# Mutating a minibinder against a Prasinovirus recombinase-domain protein

The target is a resolvase/invertase-type recombinase catalytic domain-containing protein from Prasinovirus.

Target sequence: MQSIGEQLTERLEIGLKRYGHGVIVDSDTREWGTPENSWINMAVEEFLDGIIYVVADYIRKGRESEAGMSDLEKRYGPREADDNGLIMFITKNYNDMESPKHKMLLWNLFNMLLSCSRF

Starting binder sequence: SSNMTAEEAQDIAFQERVKVIDEVAELKASGEREEGIKVADEFYNFNQAFENATPEEQVRLIEEYLAQ

The two are predicted to dock like this:
Amino acid sequence: MQSIGEQLTERLEIGLKRYGHGVIVDSDTREWGTPENSWINMAVEEFLDGIIYVVADYIRKGRESEAGMSDLEKRYGPREADDNGLIMFITKNYNDMESPKHKMLLWNLFNMLLSCSRF
Amino acid sequence: SSNMTAEEAQDIAFQERVKVIDEVAELKASGEREEGIKVADEFYNFNQAFENATPEEQVRLIEEYLAQ
């Protein structure tokens, strides 16, 4: 088990080894596709990915459960070629999630997006 | 004397949060950054009050919000 500080150090070291330098704060983040030169825009992308991953975990855990499917997946309907539509449906109906842990994670992530909008 | 449930108020608050995030992003993209930040700040204050409220007060807060 590593502390958060140790985990952050490891994340910085991975970047250093991969790119040959550490984080350069004065870099222009638009070179990585953000709408503005903004480290907050970079963080928004990570929170959006976090939302997708939490919903994906909710779906997977529902499929692994004794019920065989989460309540929101049951409402959505038949399987499609991918799960993008299902992920969007669950996100829009998050208040109806029967999983308190997943629901709280999504609630926090959307609040982080709102906080980022204040910059 | 409201017929709205707390669950309905919570769903409205969530949908409004998503709408505000999108509205602010559009304002910033159109060059109206200061207006975008003002909209986000005003909604953030409402959102904080809502999250700290009891279920009954959440209904009242949403009703007042929508009446504007």

All structures and binding outcomes here come from computation, not from measurement.

## Trial 1: lysine 28 to leucine

Computed against the starting design, lysine 28 to leucine is strongly negative for binding. In the binder's first helix, Lys28 hydrogen-bonds to the target backbone at Ser117 and Phe119. A leucine side chain cannot donate such bonds, which may be why the variant has no reliable placement on the target.

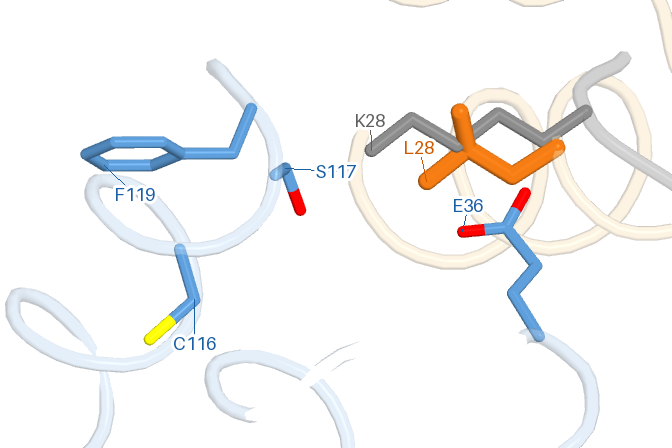
Lysine 28 to leucine, with the old side chain gray, the new one orange, and target Glu36, Cys116, Ser117 and Phe119 blue. In every panel, a dashed line is a polar contact in that particular model; a bond that most other predictions lack is treated as absent in the text.

## Trial 2: arginine 33 to glutamine

Predicted affinity for the arginine 33 to glutamine variant goes down. From the binder's second helix, Arg33 forms a salt bridge with target Glu36 and a hydrogen bond to the backbone of target Phe119. The new contacts are uncertain, but a shorter, neutral glutamine cannot supply that charge pairing. The starting design remains the current lead.

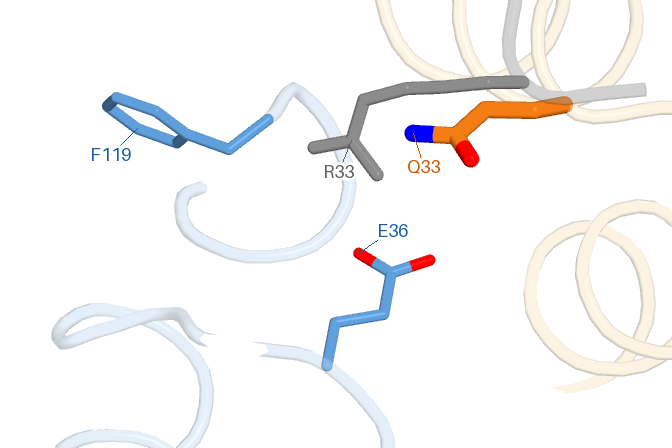
Arginine 33 to glutamine, beside target Glu36 and Phe119.

## Trial 3: aspartate 11 to asparagine

With aspartate 11 to asparagine, binding is expected to increase greatly over the current lead. Binder Asp11, in the first helix, only grazes target Asn95, whereas asparagine settles against it. The neutral amide may fit better here, though so small a contact change hardly explains the size of the gain. This variant becomes the current lead.

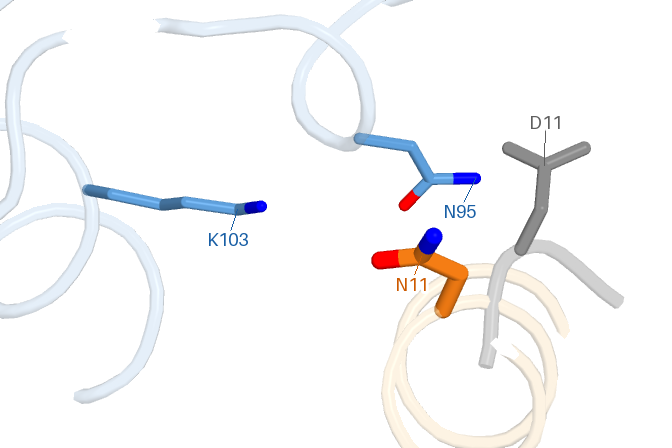
Aspartate 11 to asparagine, beside target Asn95 and Lys103.

## Trial 4: asparagine 11 to phenylalanine, alanine 13 to leucine, isoleucine 37 to valine, phenylalanine 43 to tyrosine

These mutations are predicted to render the binder far less potent at binding. In the current lead, the four positions meet target Asn95, Trp107 (faintly), Arg118 with Phe119, and Leu114, respectively. Three side chains grow and one shrinks, so crowding or lost packing is plausible, but without a dependable bound structure no mutation can be singled out.

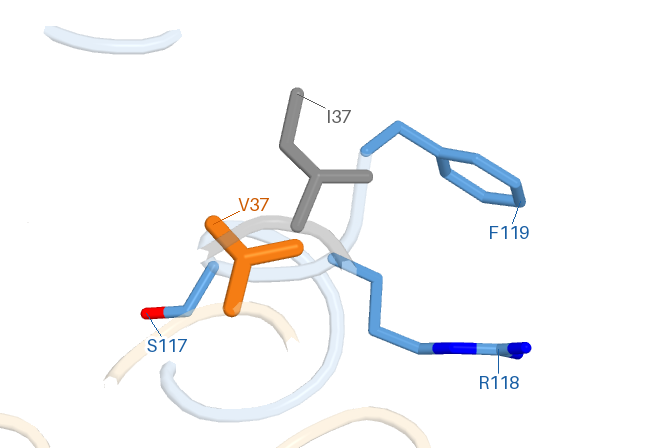
Isoleucine 37 to valine, beside target Ser117, Arg118 and Phe119.

## Trial 5: aspartate 41 to glutamate

The aspartate 41 to glutamate variant is modelled as binding much less strongly than the current lead. Binder Asp41, in the second helix, forms a salt bridge with target Arg118. Glutamate keeps the charge but adds a methylene group, and the variant cannot be placed with confidence. The bridge probably depends on reach as well as charge.

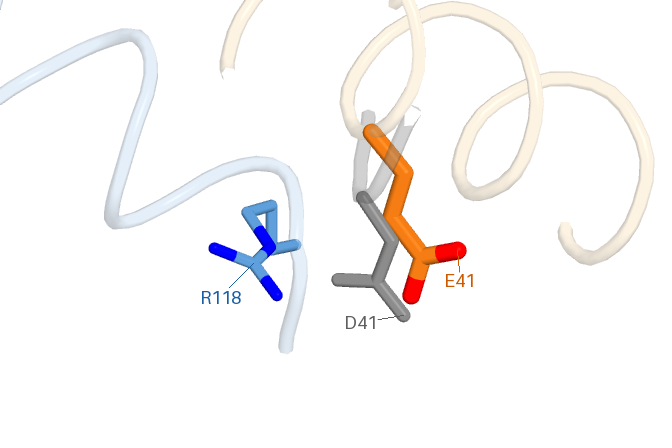
Aspartate 41 to glutamate, beside target Arg118.

## Trial 6: asparagine 11 to aspartate, arginine 17 to methionine, lysine 38 to arginine, asparagine 47 to threonine

Computed against the current lead, this combination is positive for binding. The binder's restored Asp11 now rests against target Asn95 and forms a salt bridge with target Lys103. In the first helix, binder Met17 gives up arginine's hydrogen bonds but still lies across target Trp107, Phe110, Asn111 and Leu114, a largely hydrophobic patch that plausibly suits an uncharged chain.

In the second helix, binder Thr47 keeps the hydrogen bond to target Asn111 while shifting its packing from target Leu114 to Trp107. Binder position 38 makes no lasting contact before or after. Elsewhere, binder Ala13 and Phe14 gain contacts, while Ile21, Val24 and Phe43 lose some. No mutation can be credited alone, and all four carry forward into the current lead.

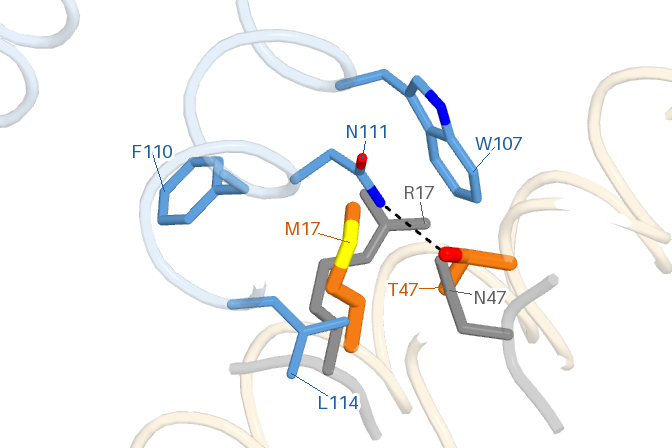
Arginine 17 to methionine and asparagine 47 to threonine, beside target Trp107, Phe110, Asn111 and Leu114.

## Trial 7: valine 18 to leucine, arginine 33 to lysine, aspartate 41 to asparagine, phenylalanine 43 to leucine

Predicted affinity for this variant goes down sharply. Binder Leu18 keeps target Phe110 but loses Tyr94, while binder Leu43 moves closer to target Leu114. Binder Lys33 loses the salt bridge to target Glu36, and binder Asn41 offers target Arg118 only a hydrogen bond. The bridge to target Lys103 also disappears, so lost charge pairing is a likely contributor.

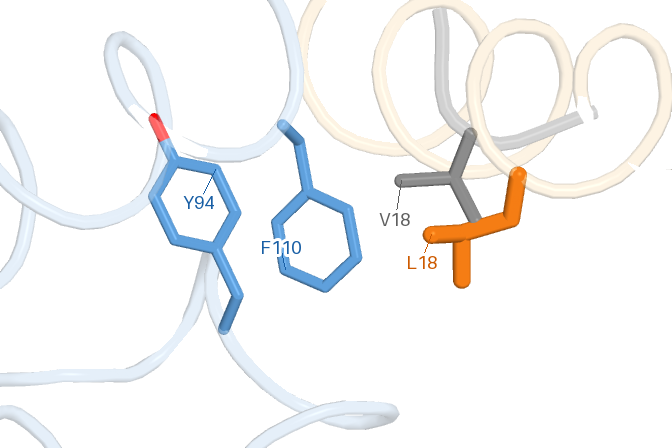
Valine 18 to leucine, beside target Tyr94 and Phe110.

## Trial 8: threonine 47 to tyrosine

With threonine 47 to tyrosine, binding is expected to fall far below that of the current lead. Binder Thr47 sits against target Trp107 and hydrogen-bonds to target Asn111, whereas tyrosine only brushes them. Both side chains carry a hydroxyl, but tyrosine's lies beyond a large ring, probably too far out to do the same job.

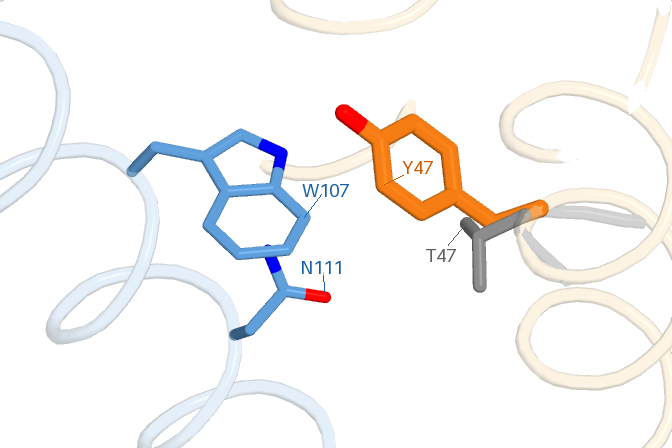
Threonine 47 to tyrosine, beside target Trp107 and Asn111.

## Trial 9: threonine 47 to serine

Threonine 47 to serine is predicted to make the binder much less potent at binding. Serine retains the hydroxyl, yet loses both the packing against target Trp107 and the hydrogen bond to target Asn111. Threonine's methyl group therefore seems to provide contact surface while also holding the hydroxyl in position.

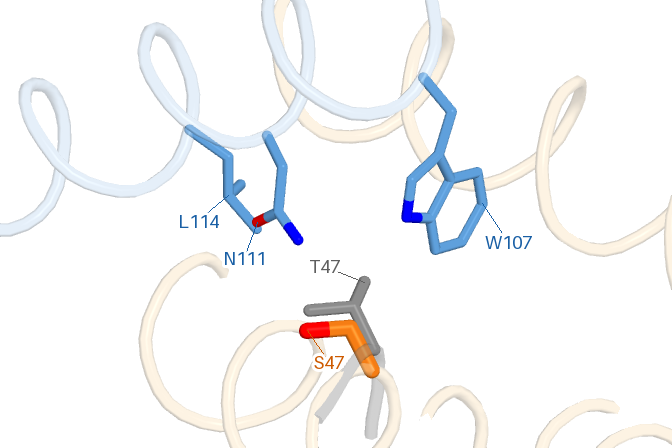
Threonine 47 to serine, beside target Trp107, Asn111 and Leu114.

## Trial 10: glutamine 15 to leucine, isoleucine 21 to leucine, glutamate 34 to alanine, threonine 47 to serine

This variant is modelled as binding far less strongly than the current lead. Binder position 15 loses a backbone hydrogen bond with target Tyr94, binder Leu21 adds contact with target Leu113, and binder position 34 stays out of the interface. Binder Ser47 again fails to hydrogen-bond to target Asn111 and, given its effect alone, could account for much of the drop.

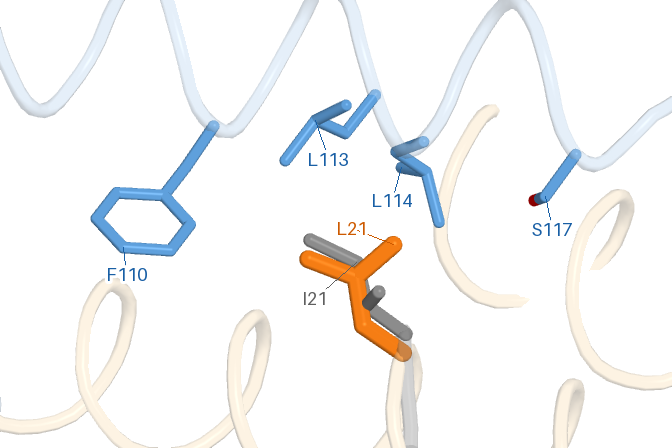
Isoleucine 21 to leucine, beside target Phe110, Leu113, Leu114 and Ser117.

## Trial 11: glutamine 15 to leucine, isoleucine 21 to leucine, aspartate 41 to asparagine, threonine 47 to asparagine

Computed against the current lead, this set is negative for binding. Binder Leu15 lets go of target Tyr94, binder Leu21 trades target Phe110 for Leu113, and binder Asn41 reduces the salt bridge with target Arg118 to a hydrogen bond. Binder Asn47 does preserve the bond to target Asn111, which may be why the loss is milder than in trial 10.

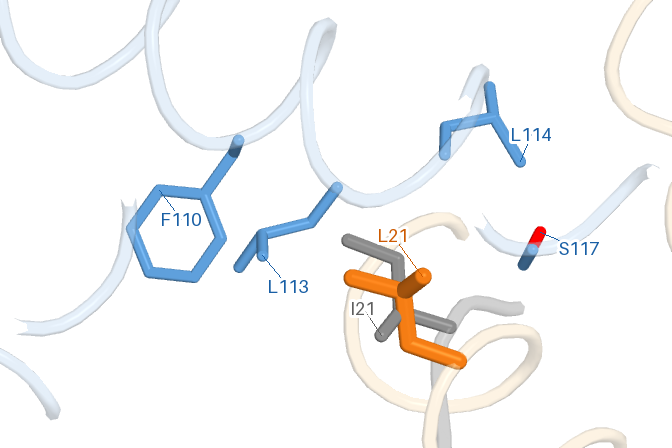
Isoleucine 21 to leucine, with target Phe110, Leu113, Leu114 and Ser117.

## Trial 12: methionine 17 to alanine

Predicted affinity for the methionine 17 to alanine variant drops steeply. Binder Met17 spans target Trp107, Phe110, Asn111 and Leu114. No trustworthy complex emerges with alanine, whose lone methyl group presumably leaves a gap in the middle of the interface.

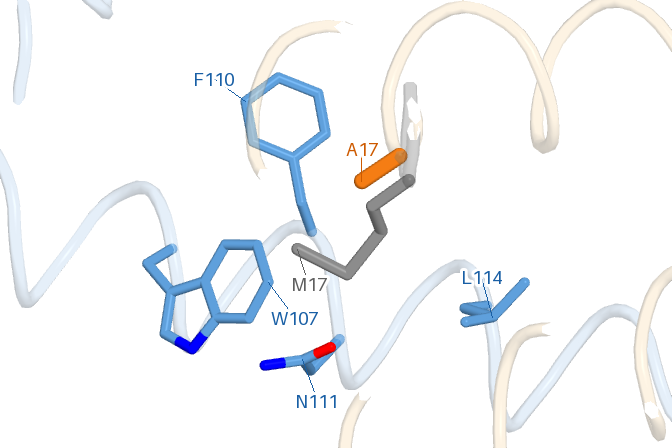
Methionine 17 to alanine, beside target Trp107, Phe110, Asn111 and Leu114.

## Trial 13: phenylalanine 14 to arginine, alanine 40 to arginine, aspartate 41 to glutamate, phenylalanine 50 to leucine

With these mutations, binding is expected to decrease greatly from the current lead. Binder Phe14 nestles among target Tyr94, Leu106, Trp107 and Phe110, and binder Ala40 lies against target Ser117 and Arg118, while binder Phe50 only skims target Trp107. The new arrangement is unresolved. The arginines could put charge in a hydrophobic patch and next to a like charge, and binder Glu41 was already unfavorable alone.

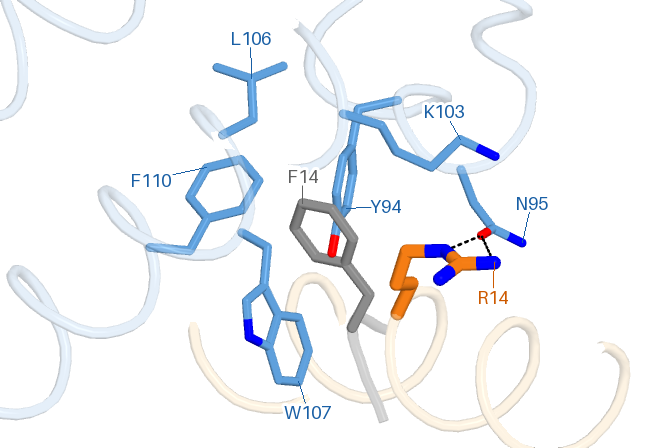
Phenylalanine 14 to arginine, among target residues including Tyr94, Leu106, Trp107 and Phe110.

## Trial 14: valine 18 to methionine, isoleucine 21 to valine, alanine 40 to leucine, threonine 47 to serine

These mutations leave the binder far less potent in predicted binding. In the current lead, binder Val18 and Ile21 together cover target Tyr94, Phe110 and Leu114, and binder Ala40 fits against target Ser117 and Arg118. Resizing them may spoil the fit, but the variant has no reliable placement, and its serine at 47 could suffice to explain the loss.

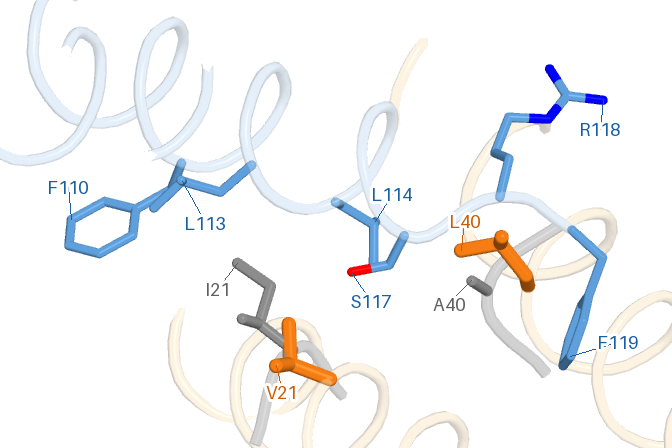
Alanine 40 to leucine and isoleucine 21 to valine, near target residues including Phe110, Leu114, Ser117 and Arg118.

## Trial 15: isoleucine 21 to leucine

The isoleucine 21 to leucine variant is modelled as binding less strongly than the current lead. This first-helix side chain keeps target Leu114 but moves from target Phe110 to Leu113. Binder Phe14 also loses its contact with target Leu106 and its backbone hydrogen bond with target Tyr94. Since the two residues are isomers, the position of the branch appears to matter.

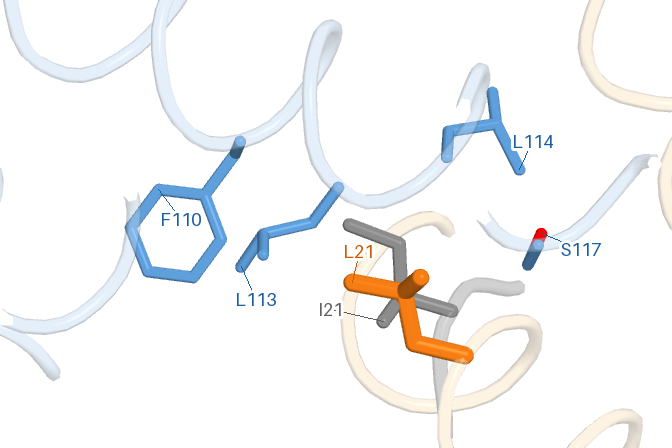
Isoleucine 21 to leucine, near target Phe110, Leu113, Leu114 and Ser117.

## Trial 16: aspartate 11 to histidine, valine 20 to isoleucine, lysine 28 to aspartate, tyrosine 44 to phenylalanine

Computed against the current lead, this combination is strongly negative for binding. Binder His11 hydrogen-bonds to the backbone of target Asn95 but forfeits the salt bridge to target Lys103, and binder position 20 stays marginal. Binder Asp28 loses the bonds to the target backbone at Ser117 and Phe119, while binder Phe44, lacking a hydroxyl, keeps target Leu114 and Arg118 but loses Ser115. Trial 1 makes the missing lysine a suspect, though it is not isolated here.

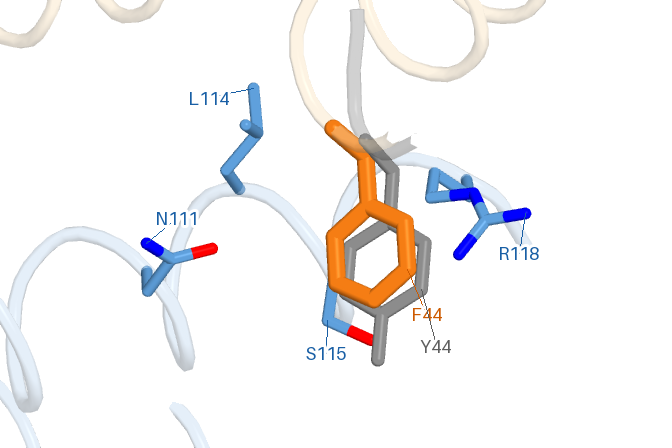
Tyrosine 44 to phenylalanine, beside target Asn111, Leu114, Ser115 and Arg118.

## Trial 17: methionine 17 to leucine, isoleucine 21 to phenylalanine, phenylalanine 43 to tyrosine, glutamate 51 to tryptophan

Predicted affinity for this variant falls a long way. In the current lead, binder Met17 and Ile21 share target Phe110 and Leu114, binder Phe43 grazes that same leucine, and binder Glu51 hydrogen-bonds to target Trp107. New branching and larger rings may overcrowd this surface, but no convincing complex is available to show it.

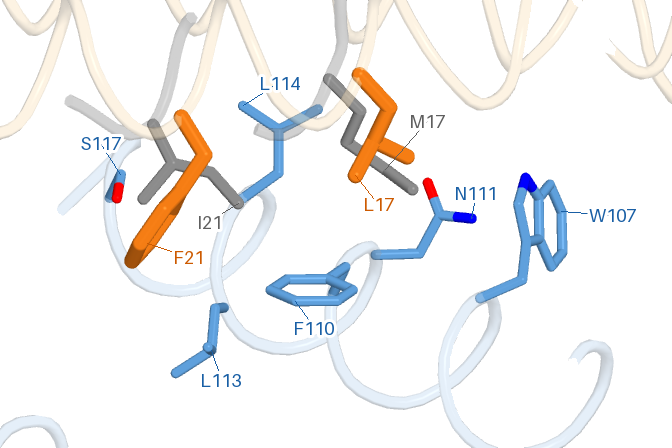
Methionine 17 to leucine and isoleucine 21 to phenylalanine, near target residues including Trp107, Phe110 and Leu114.

## Trial 18: isoleucine 21 to glutamine, arginine 33 to alanine, aspartate 41 to proline, phenylalanine 43 to methionine

With these mutations, binding is expected to decline greatly from the current lead. The bound arrangement is uncertain, but target Glu36 and Arg118 lose their salt-bridge partners, and a polar amide replaces the binder's isoleucine facing target Phe110 and Leu114. Proline may also distort the binder's second helix. These effects cannot be separated from each other or from the change at its peripheral position 43.

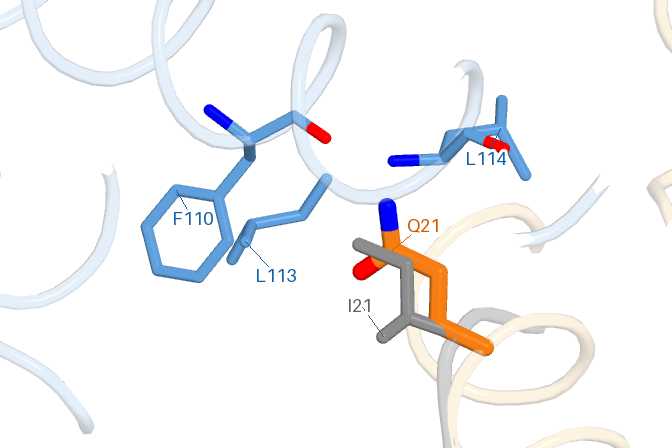
Isoleucine 21 to glutamine, beside target Phe110, Leu113 and Leu114.

## The final design

The best design is the one from trial 6, which has a confidently modelled interface and is predicted to bind far better than the start. Because position 11 returns to aspartate, its net mutations are arginine 17 to methionine, lysine 38 to arginine and asparagine 47 to threonine.

Final binder sequence: SSNMTAEEAQDIAFQEMVKVIDEVAELKASGEREEGIRVADEFYNFTQAFENATPEEQVRLIEEYLAQ

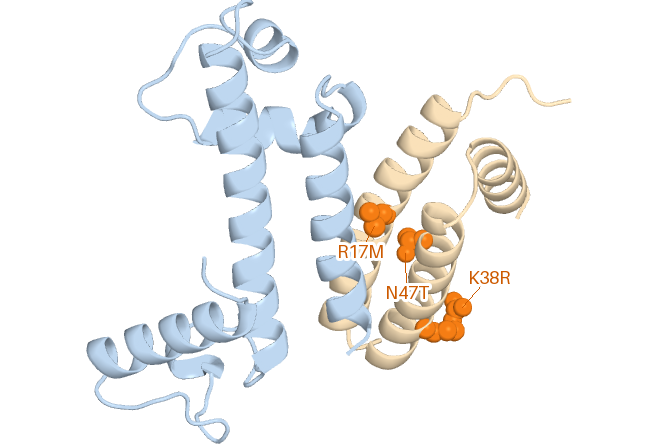
The final complex, with the target pale blue, the binder pale orange and the side chains that differ from the start as orange spheres.

## What this target wants from a binder

The predictions favor close hydrophobic cover over target Tyr94, Leu106, Trp107, Phe110 and Leu114. The binder supplies it with an aromatic ring at 14, a long, flexible methionine at 17, and beta-branched valine and isoleucine at 18 and 21. Single mutations support the choices at 17 and 21, while those at 14 and 18 rest on contacts and combined changes. At binder position 47, threonine is favored for reaching target Trp107 and Asn111 together; asparagine keeps the hydrogen bond, but serine and tyrosine do not.

Around this core, the predictions favor well-placed charges: binder Lys28 for the target backbone at Ser117 and Phe119, binder Arg33 for target Glu36, and the short binder Asp41 for target Arg118, flanked by a small Ala40 and an aromatic Tyr44 on the binder. Binder position 11 seems to depend on context, since asparagine helps the starting design but aspartate pairs with target Lys103 in the final one.

The changes to avoid are those that hollow out binder position 17, remove the positive charges at 28 or 33, or break the hydrogen bond from 47. Even conservative swaps deserve caution, as glutamate at 41, serine at 47 and leucine at 21 each lower predicted binding alone.